# A nanobody against a Bacillota carrier domain

A phenylalanine on a helix, with aliphatic residues on one side and glutamates on the other, is the landmark of this site. The target is a carrier domain-containing protein from Bacillota, and the sequence may cover just one domain of it.

Target sequence: MTIREAILQKIRGYQFVSAPVTGKSNLYTDLGFDSLSFVGLLFQIEEEYGITFGIMEMELCLQVDNLIAMTERKVREQDGNHD

Starting nanobody: QVQLQESGGGLVMTGGSLRLSCAVSGRTSSLDAVAWFRQAPGKEREFVSGMFWILGSTYSADSVKDRFTISRDKTKNTVYLQMNSLKPEDTAVYYCAAGKLITIRGLVKPEAYNYWGQGTQVTVSS

Predicted starting complex, target first:
Amino acid sequence: MTIREAILQKIRGYQFVSAPVTGKSNLYTDLGFDSLSFVGLLFQIEEEYGITFGIMEMELCLQVDNLIAMTERKVREQDGNHD
Amino acid sequence: QVQLQESGGGLVMTGGSLRLSCAVSGRTSSLDAVAWFRQAPGKEREFVSGMFWILGSTYSADSVKDRFTISRDKTKNTVYLQMNSLKPEDTAVYYCAAGKLITIRGLVKPEAYNYWGQGTQVTVSS
Repeated sequence: MTIREAILQKIRGYQFVSAPVTGKSNLYTDLGFDSLSFVGLLFQIEEEYGITFGIMEMELCLQVDNLIAMTERKVREQDGNHD
Repeated sequence: QVQLQESGGGLVMTGGSLRLSCAVSGRTSSLDAVAWFRQAPGKEREFVSGMFWILGSTYSADSVKDRFTISRDKTKNTVYLQMNSLKPEDTAVYYCAAGKLITIRGLVKPEAYNYWGQGTQVTVSS
């Protein structure tokens, strides 16, 4: 399962998410996330992939495409391949 | 550089409410987070609830997320913990902590925080 597919599946798994989830979706305004669920989602992703999100990255992660791209990049970097 | 003073602890019956205050003074513009931790006798200090200073996002431990709410009064540089539906297992010394974090995960880690208050006792009786 790709990182993209996995993250979309995690987002769709929240009970309050009823709208279609797309790469352009904003977790707060389009999908009903609040602070608790947003930070919880980030922690779940960190645990699954062994990555860490920085403080300066939080706001960008509210948009689904940015969250996915950030996760993909961090996974690539932790494997020692920075190509 | 940053000083923290907790207040609002005390004795309360099961099901009751308390509001803790943490007055934050000094060079607060450099902070990334303020959080509440608690420590019961014989246990390690555990994360309760925290707030990211810049974004305003909050996060609470699963055991309290439905009952405790962290908030901030920007005009007073005061952080609050509203504790409702208190249970005997909430009995502990509650500490306010502040710090400059690098990572989001640092919010829940005591070792990420540079500044600590002296603590305030909360006792929940049957």

All structures here are computed rather than measured, as is every call on whether a mutation helps, harms or leaves binding alone. Residues are numbered sequentially along each chain, not by an antibody scheme, which makes the landmark target F43. Each variant is built on and compared with the incumbent, the best design so far.

## Where CDR2 meets the target helices

Owing to Y59K+L101Y, the complex is predicted to weaken sharply. In the starting design, binder Y59 in CDR2 lies against target L36, V39 and F43, while binder L101 in CDR3 touches target I55. The variant cannot be placed reliably on the target. A charged lysine plausibly suits that nonpolar surface poorly, but the bulkier tyrosine at 101 may share the blame.

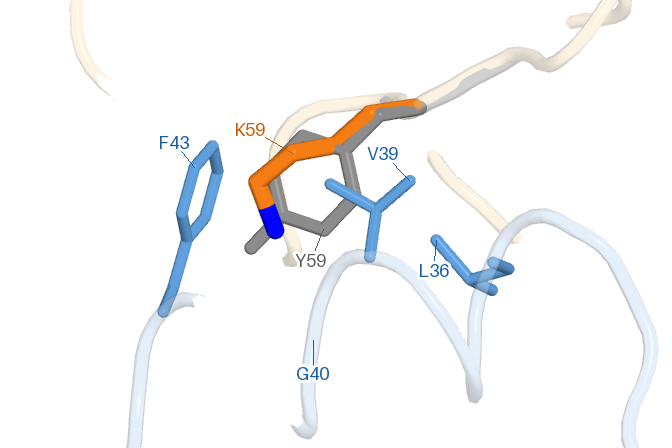
Y59K laid onto the earlier design's pose near target L36, V39 and F43, with the old side chain gray, the new one orange and target residues blue. Only one of the repeated predictions is pictured each time, with dashes for its possible hydrogen bonds; only those that persist from model to model count as bonds in the text.

Assuming the binder acquires S57F, the complex is expected to be more stable. The CDR2 serine makes a hydrogen bond to target Y28. Phenylalanine gives that up and rests against target Y28, S35, F38 and M58, while binder L55 loses touch with target E59. Burying a ring among largely nonpolar neighbours probably repays the lost bond. This variant becomes the incumbent.

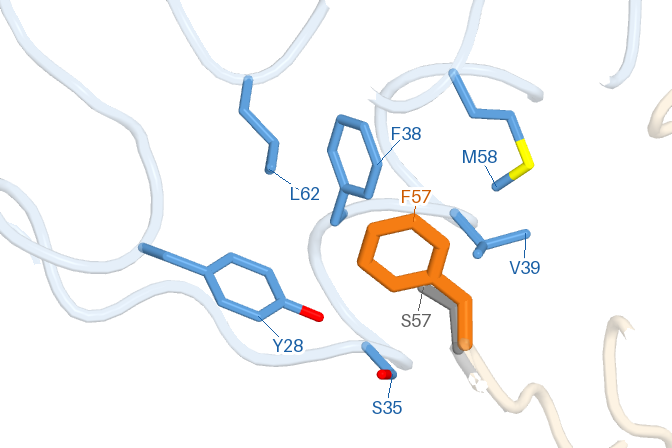
S57F among target Y28, S35, F38 and M58.

The computed verdict on L55M is essentially unchanged binding. Binder L55 in CDR2 touches target M58. Methionine keeps that contact and also reaches target E59, and binder F57 picks up target L62. The added contacts bring no evident benefit, so leucine stays.

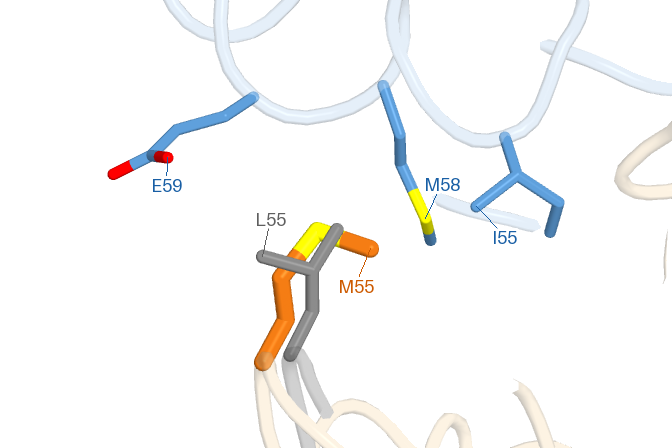
L55M beside target I55, M58 and E59.

## The nonpolar patch around target M58

With I104N, the binder is predicted to be far looser than the incumbent. Binder I104 in CDR3 nestles among target L42, F43, E46, F53, I55 and M58, and its backbone hydrogen-bonds to that of target F53. With asparagine, no dependable bound arrangement emerges. The likely cost is putting an amide in a mostly greasy hollow that offers little to replace its bonds to water.

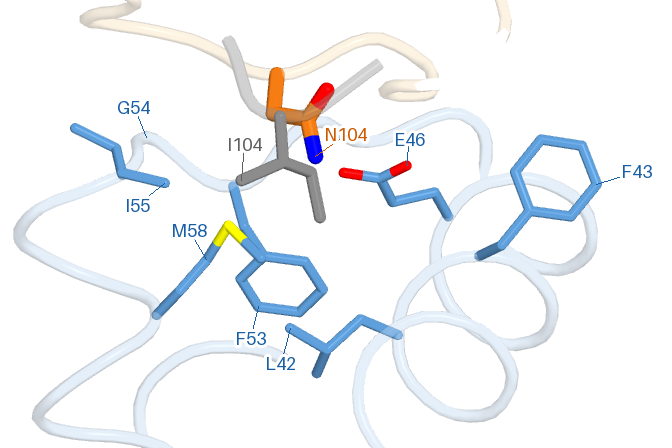
I104N surrounded by target L42, F43, F53, I55 and M58.

Put simply, F52I+T103I makes the modelled binder stick much less tightly. At binder position 52 in CDR2, isoleucine touches target I55 and M58 just as phenylalanine does. In CDR3, binder T103 only grazes target T52 through I55, whereas I103 settles against target T52. These contacts do not explain the loss, and neither mutation is tested alone.

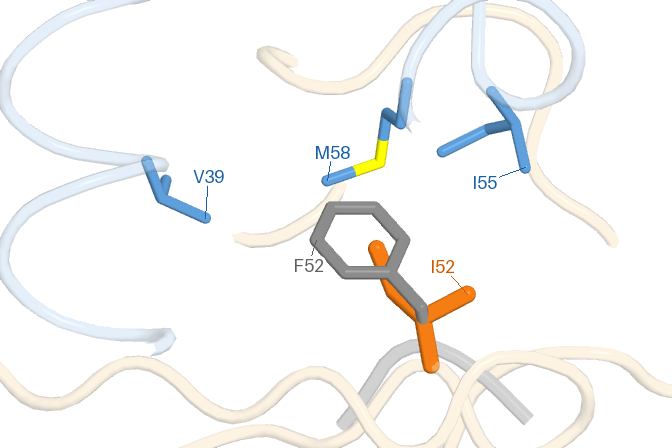
F52I next to target V39, I55 and M58.

For F57Y+I104E, predicted binding deteriorates severely relative to the incumbent. Binder F57 lies against target Y28, S35, F38 and M58 and binder I104 fills the hollow, but the variant has no trustworthy placement to compare. Burying a carboxylate at 104 is probably costly, in line with the asparagine result. The effect of the new hydroxyl at 57 cannot be separated out.

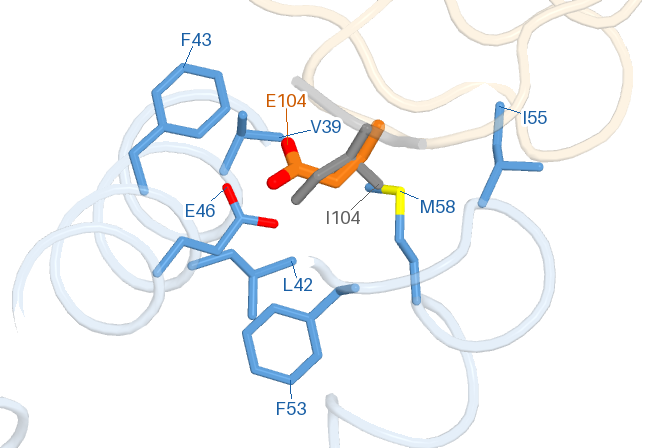
I104E amid target L42, F43, E46, F53 and M58.

## Along the helix bearing target F43

Owing to R105L, the computed complex weakens greatly. Binder R105 in CDR3 leans on target F43, hydrogen-bonds to its backbone and forms salt bridges with target E46 and E47. Leucine cannot make those polar interactions, and the variant finds no convincing position on the target. Their loss may contribute, though this result cannot distinguish charge from side-chain shape.

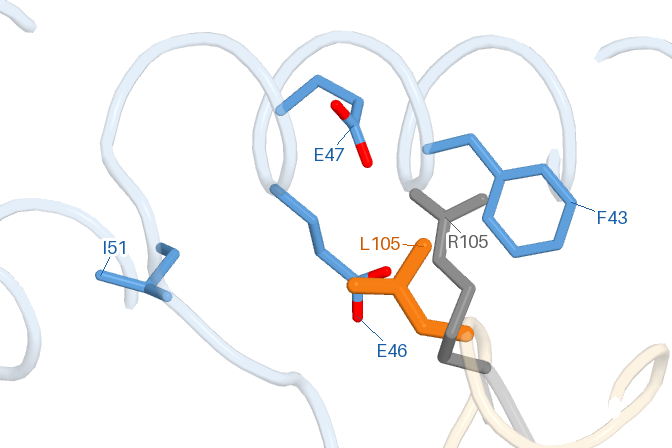
R105L near target F43, E46 and E47.

Assuming the binder takes on Y59M, the complex is predicted to be much less stable. Methionine touches target L36, V39 and F43, as tyrosine does. Elsewhere, binder F57 gains target L62, while binder I104 loses target L42 and E46. Since position 59 keeps its partners, the inference is that a flat, rigid ring covers them better than a flexible chain.

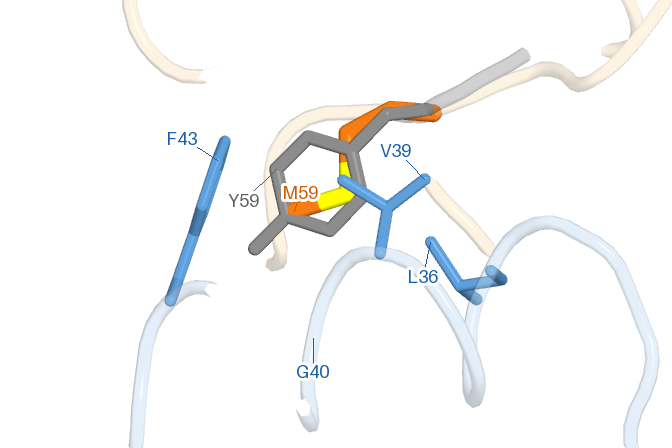
Y59M against target L36, V39, G40 and F43.

The verdict on I104V+R105S is a steep fall in predicted binding. Binder V104 keeps the backbone bond to target F53 and still touches target L42, F43, F53 and M58, but no longer E46 or I55. Binder S105 merely brushes target F43 and E46, without arginine's hydrogen bond or salt bridges. Both neighbours shrink at once, so either could be responsible.

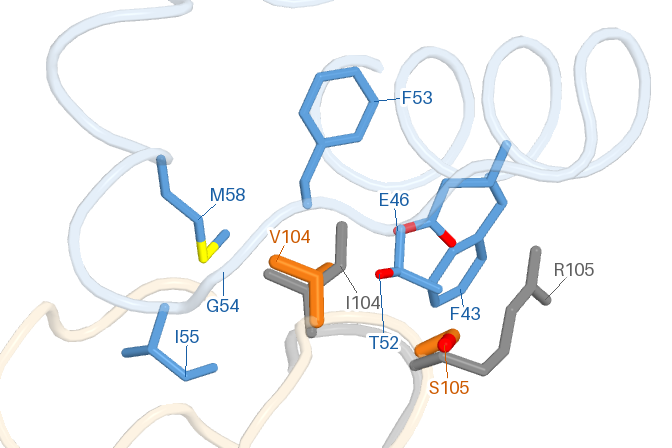
I104V+R105S with target F43, E46, F53, I55 and M58.

With F57R, the binder is expected to be far looser than the incumbent. The phenylalanine that sits against target Y28, S35, F38 and M58 is gone, and the variant's placement is too uncertain to read. Arginine is also large, which suggests that binder position 57 benefits from nonpolar or aromatic character more than from bulk.

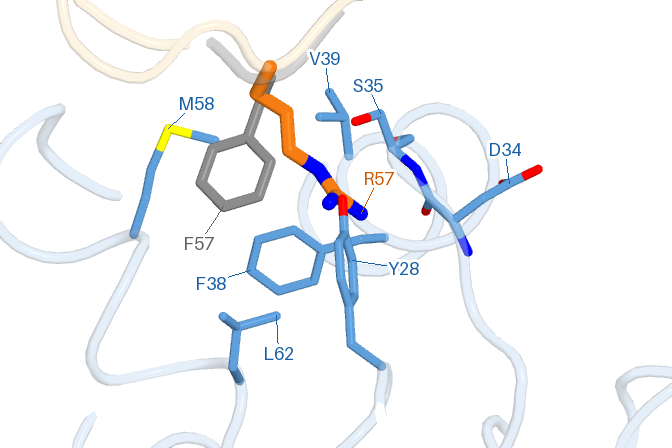
F57R laid onto the earlier design's pose, near target Y28, S35, F38 and M58.

Put simply, R105S is predicted to make the binder stick less tightly. Serine again only skims target F43 and E46, giving up arginine's packing and polar bonds. The loss is milder than with I104V+R105S, implying that valine at binder position 104 adds a cost when serine is beside it.

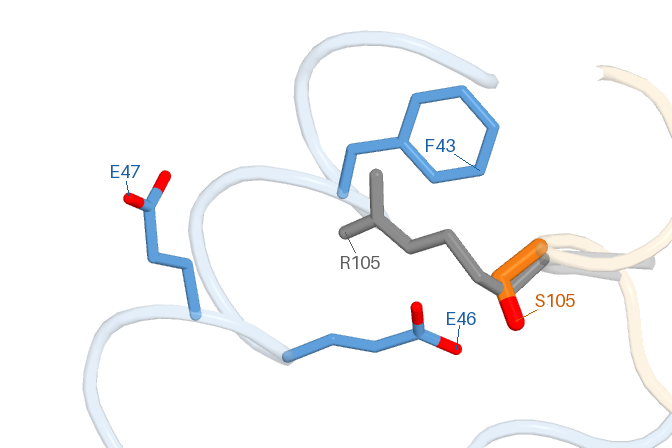
R105S beside target F43, E46 and E47.

## CDR2 between target S35 and E59

For T58Y, predicted binding improves relative to the incumbent. Binder T58 in CDR2 contributes a backbone hydrogen bond to target S35. Tyrosine preserves it and adds packing against target S35 and L36. Binder D32 in CDR1 and L55 also come into contact with target I55, and binder F57 with target E59. The gain may come from the ring covering more of the helix, from a closer overall fit, or both. The incumbent now carries S57F+T58Y.

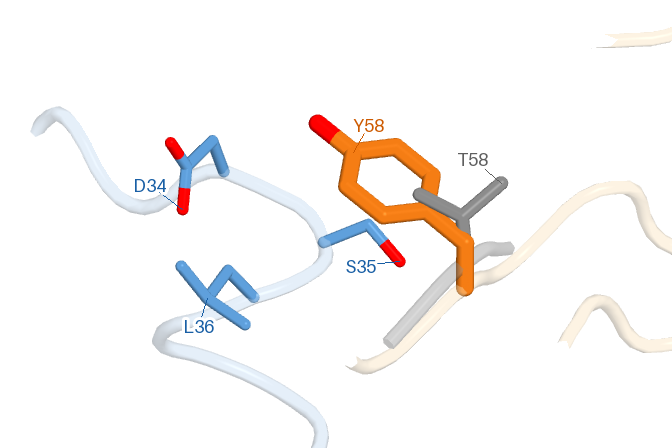
T58Y next to target D34, S35 and L36.

With L55M on this new background, the modelled complex stays about as stable as before. Binder L55 now touches target I55, M58 and E59, while methionine reaches only target I55. The same swap has thus both added and removed contacts with little effect, suggesting that those contacts matter little. Leucine is retained.

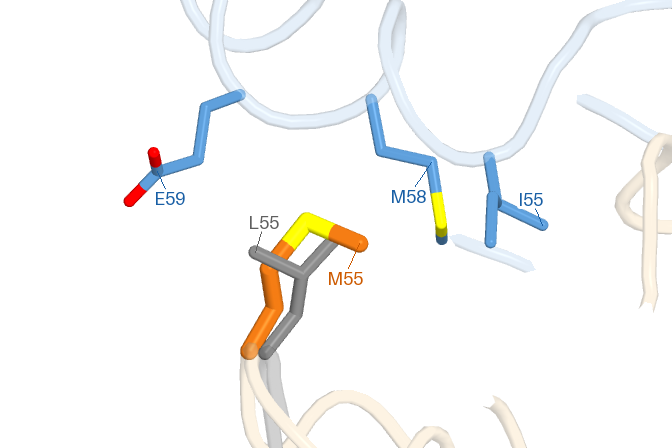
L55M near target I55, M58 and E59.

Assuming the binder acquires Y59L, the complex is expected to be far less stable. Binder Y59 spans target L36, V39, G40 and F43, but leucine covers only V39 and F43. Binder Y58 also loses its backbone bond to target S35. New contacts, from binder T103 to target T52 and a salt bridge from binder R105 to target E47, do not compensate. As with methionine, being hydrophobic seems insufficient without tyrosine's shape.

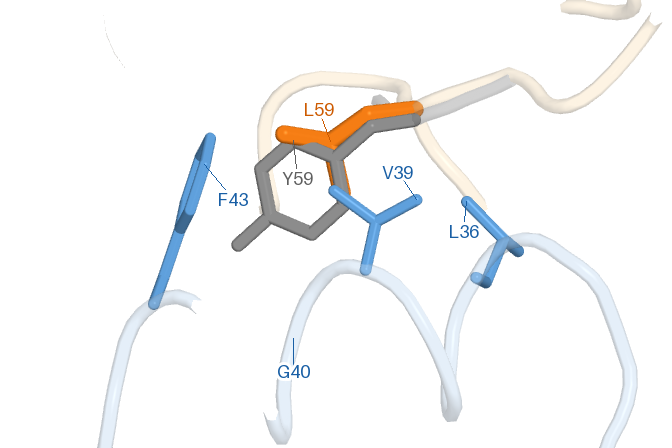
Y59L facing target L36, V39, G40 and F43.

## CDR3 between target F43 and I55

The verdict on R105I is roughly unchanged predicted binding. Isoleucine stays against target F43 but gives up the hydrogen bond to its backbone and the salt bridge to target E46, and binder D32 loses target I55. A positive charge therefore appears dispensable in this background. The contacts do not explain why isoleucine is tolerated when leucine was not; branching or the intervening T58Y could matter. The incumbent keeps arginine.

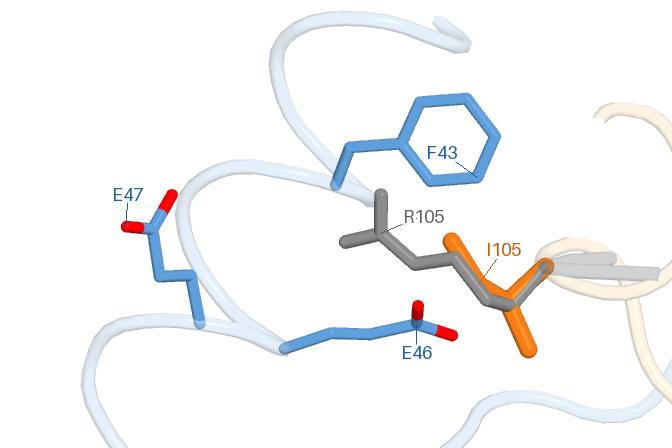
R105I alongside target F43, E46 and E47.

With I102T+I104V, the binder is predicted to be tighter than the incumbent. Binder T102 keeps the main-chain hydrogen bond that isoleucine makes with target I55. Binder V104 keeps its own with target F53 and still touches target L42, F43, F53, I55 and M58, losing only E46. Between them, binder T103 now rests on target T52. The loop may seat better, but neither mutation can be credited alone, particularly as valine seemed costly beside S105. Both are carried forward.

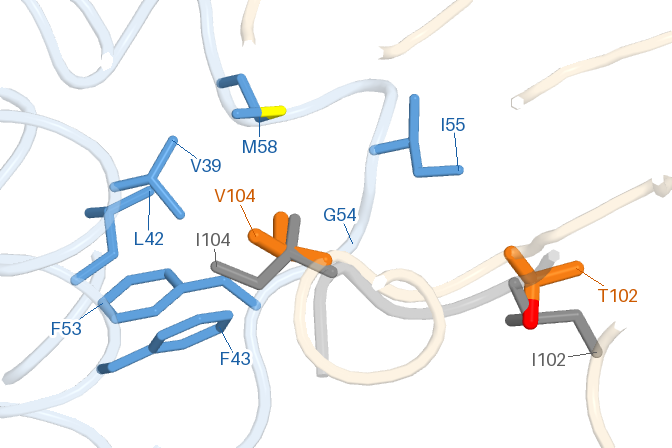
I102T+I104V with target L42, F43, F53, I55 and M58.

Put simply, R105H makes the binder's predicted grip weaker. Histidine still lies against target F43 but lacks arginine's hydrogen bond and its salt bridge to target E46. Isoleucine lost those too without evident harm, so histidine's shape or polarity, or the altered loop around it, may be involved. Arginine stays.

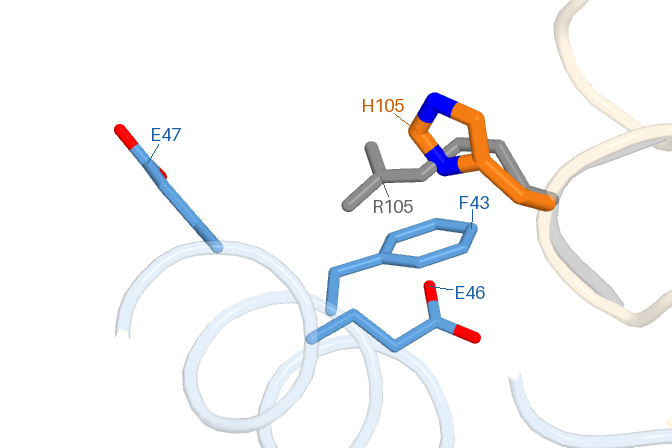
R105H next to target F43, E46 and E47.

## The whole interface

The best design overall is S57F+T58Y+I102T+I104V. Its interface is modelled with confidence, and it is predicted to bind far better than the starting nanobody.

Final sequence: QVQLQESGGGLVMTGGSLRLSCAVSGRTSSLDAVAWFRQAPGKEREFVSGMFWILGFYYSADSVKDRFTISRDKTKNTVYLQMNSLKPEDTAVYYCAAGKLTTVRGLVKPEAYNYWGQGTQVTVSS

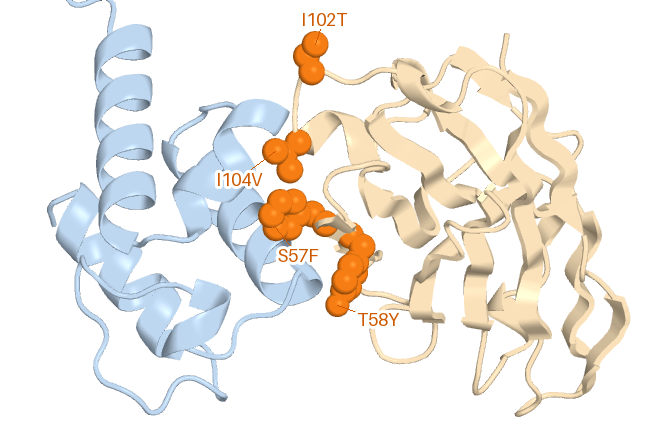
The whole final complex, with the target pale blue, the binder pale orange and side chains that differ from the start as orange spheres.

In CDR2, the predictions favor a run of aromatic side chains. Binder F57 covers target F38, M58, E59 and L62, binder Y58 covers target S35 and L36, and binder Y59 stretches from target L36 to F43. Binder position 55 accepts leucine or methionine. Binder F52, L101 and T103 are best kept, although each is changed only as part of an unfavorable pair.

In CDR3, they favor backbone pairing from binder positions 102 and 104 to target I55 and F53. Position 104 wants a branched nonpolar side chain: isoleucine, or better, valine together with T102. At binder position 105, arginine suits target F43 and E46, and isoleucine matches it in the one background tried.

The predictions argue against polar or charged residues at binder position 104, arginine at 57, nonaromatic replacements at 59, and leucine, serine or histidine at 105.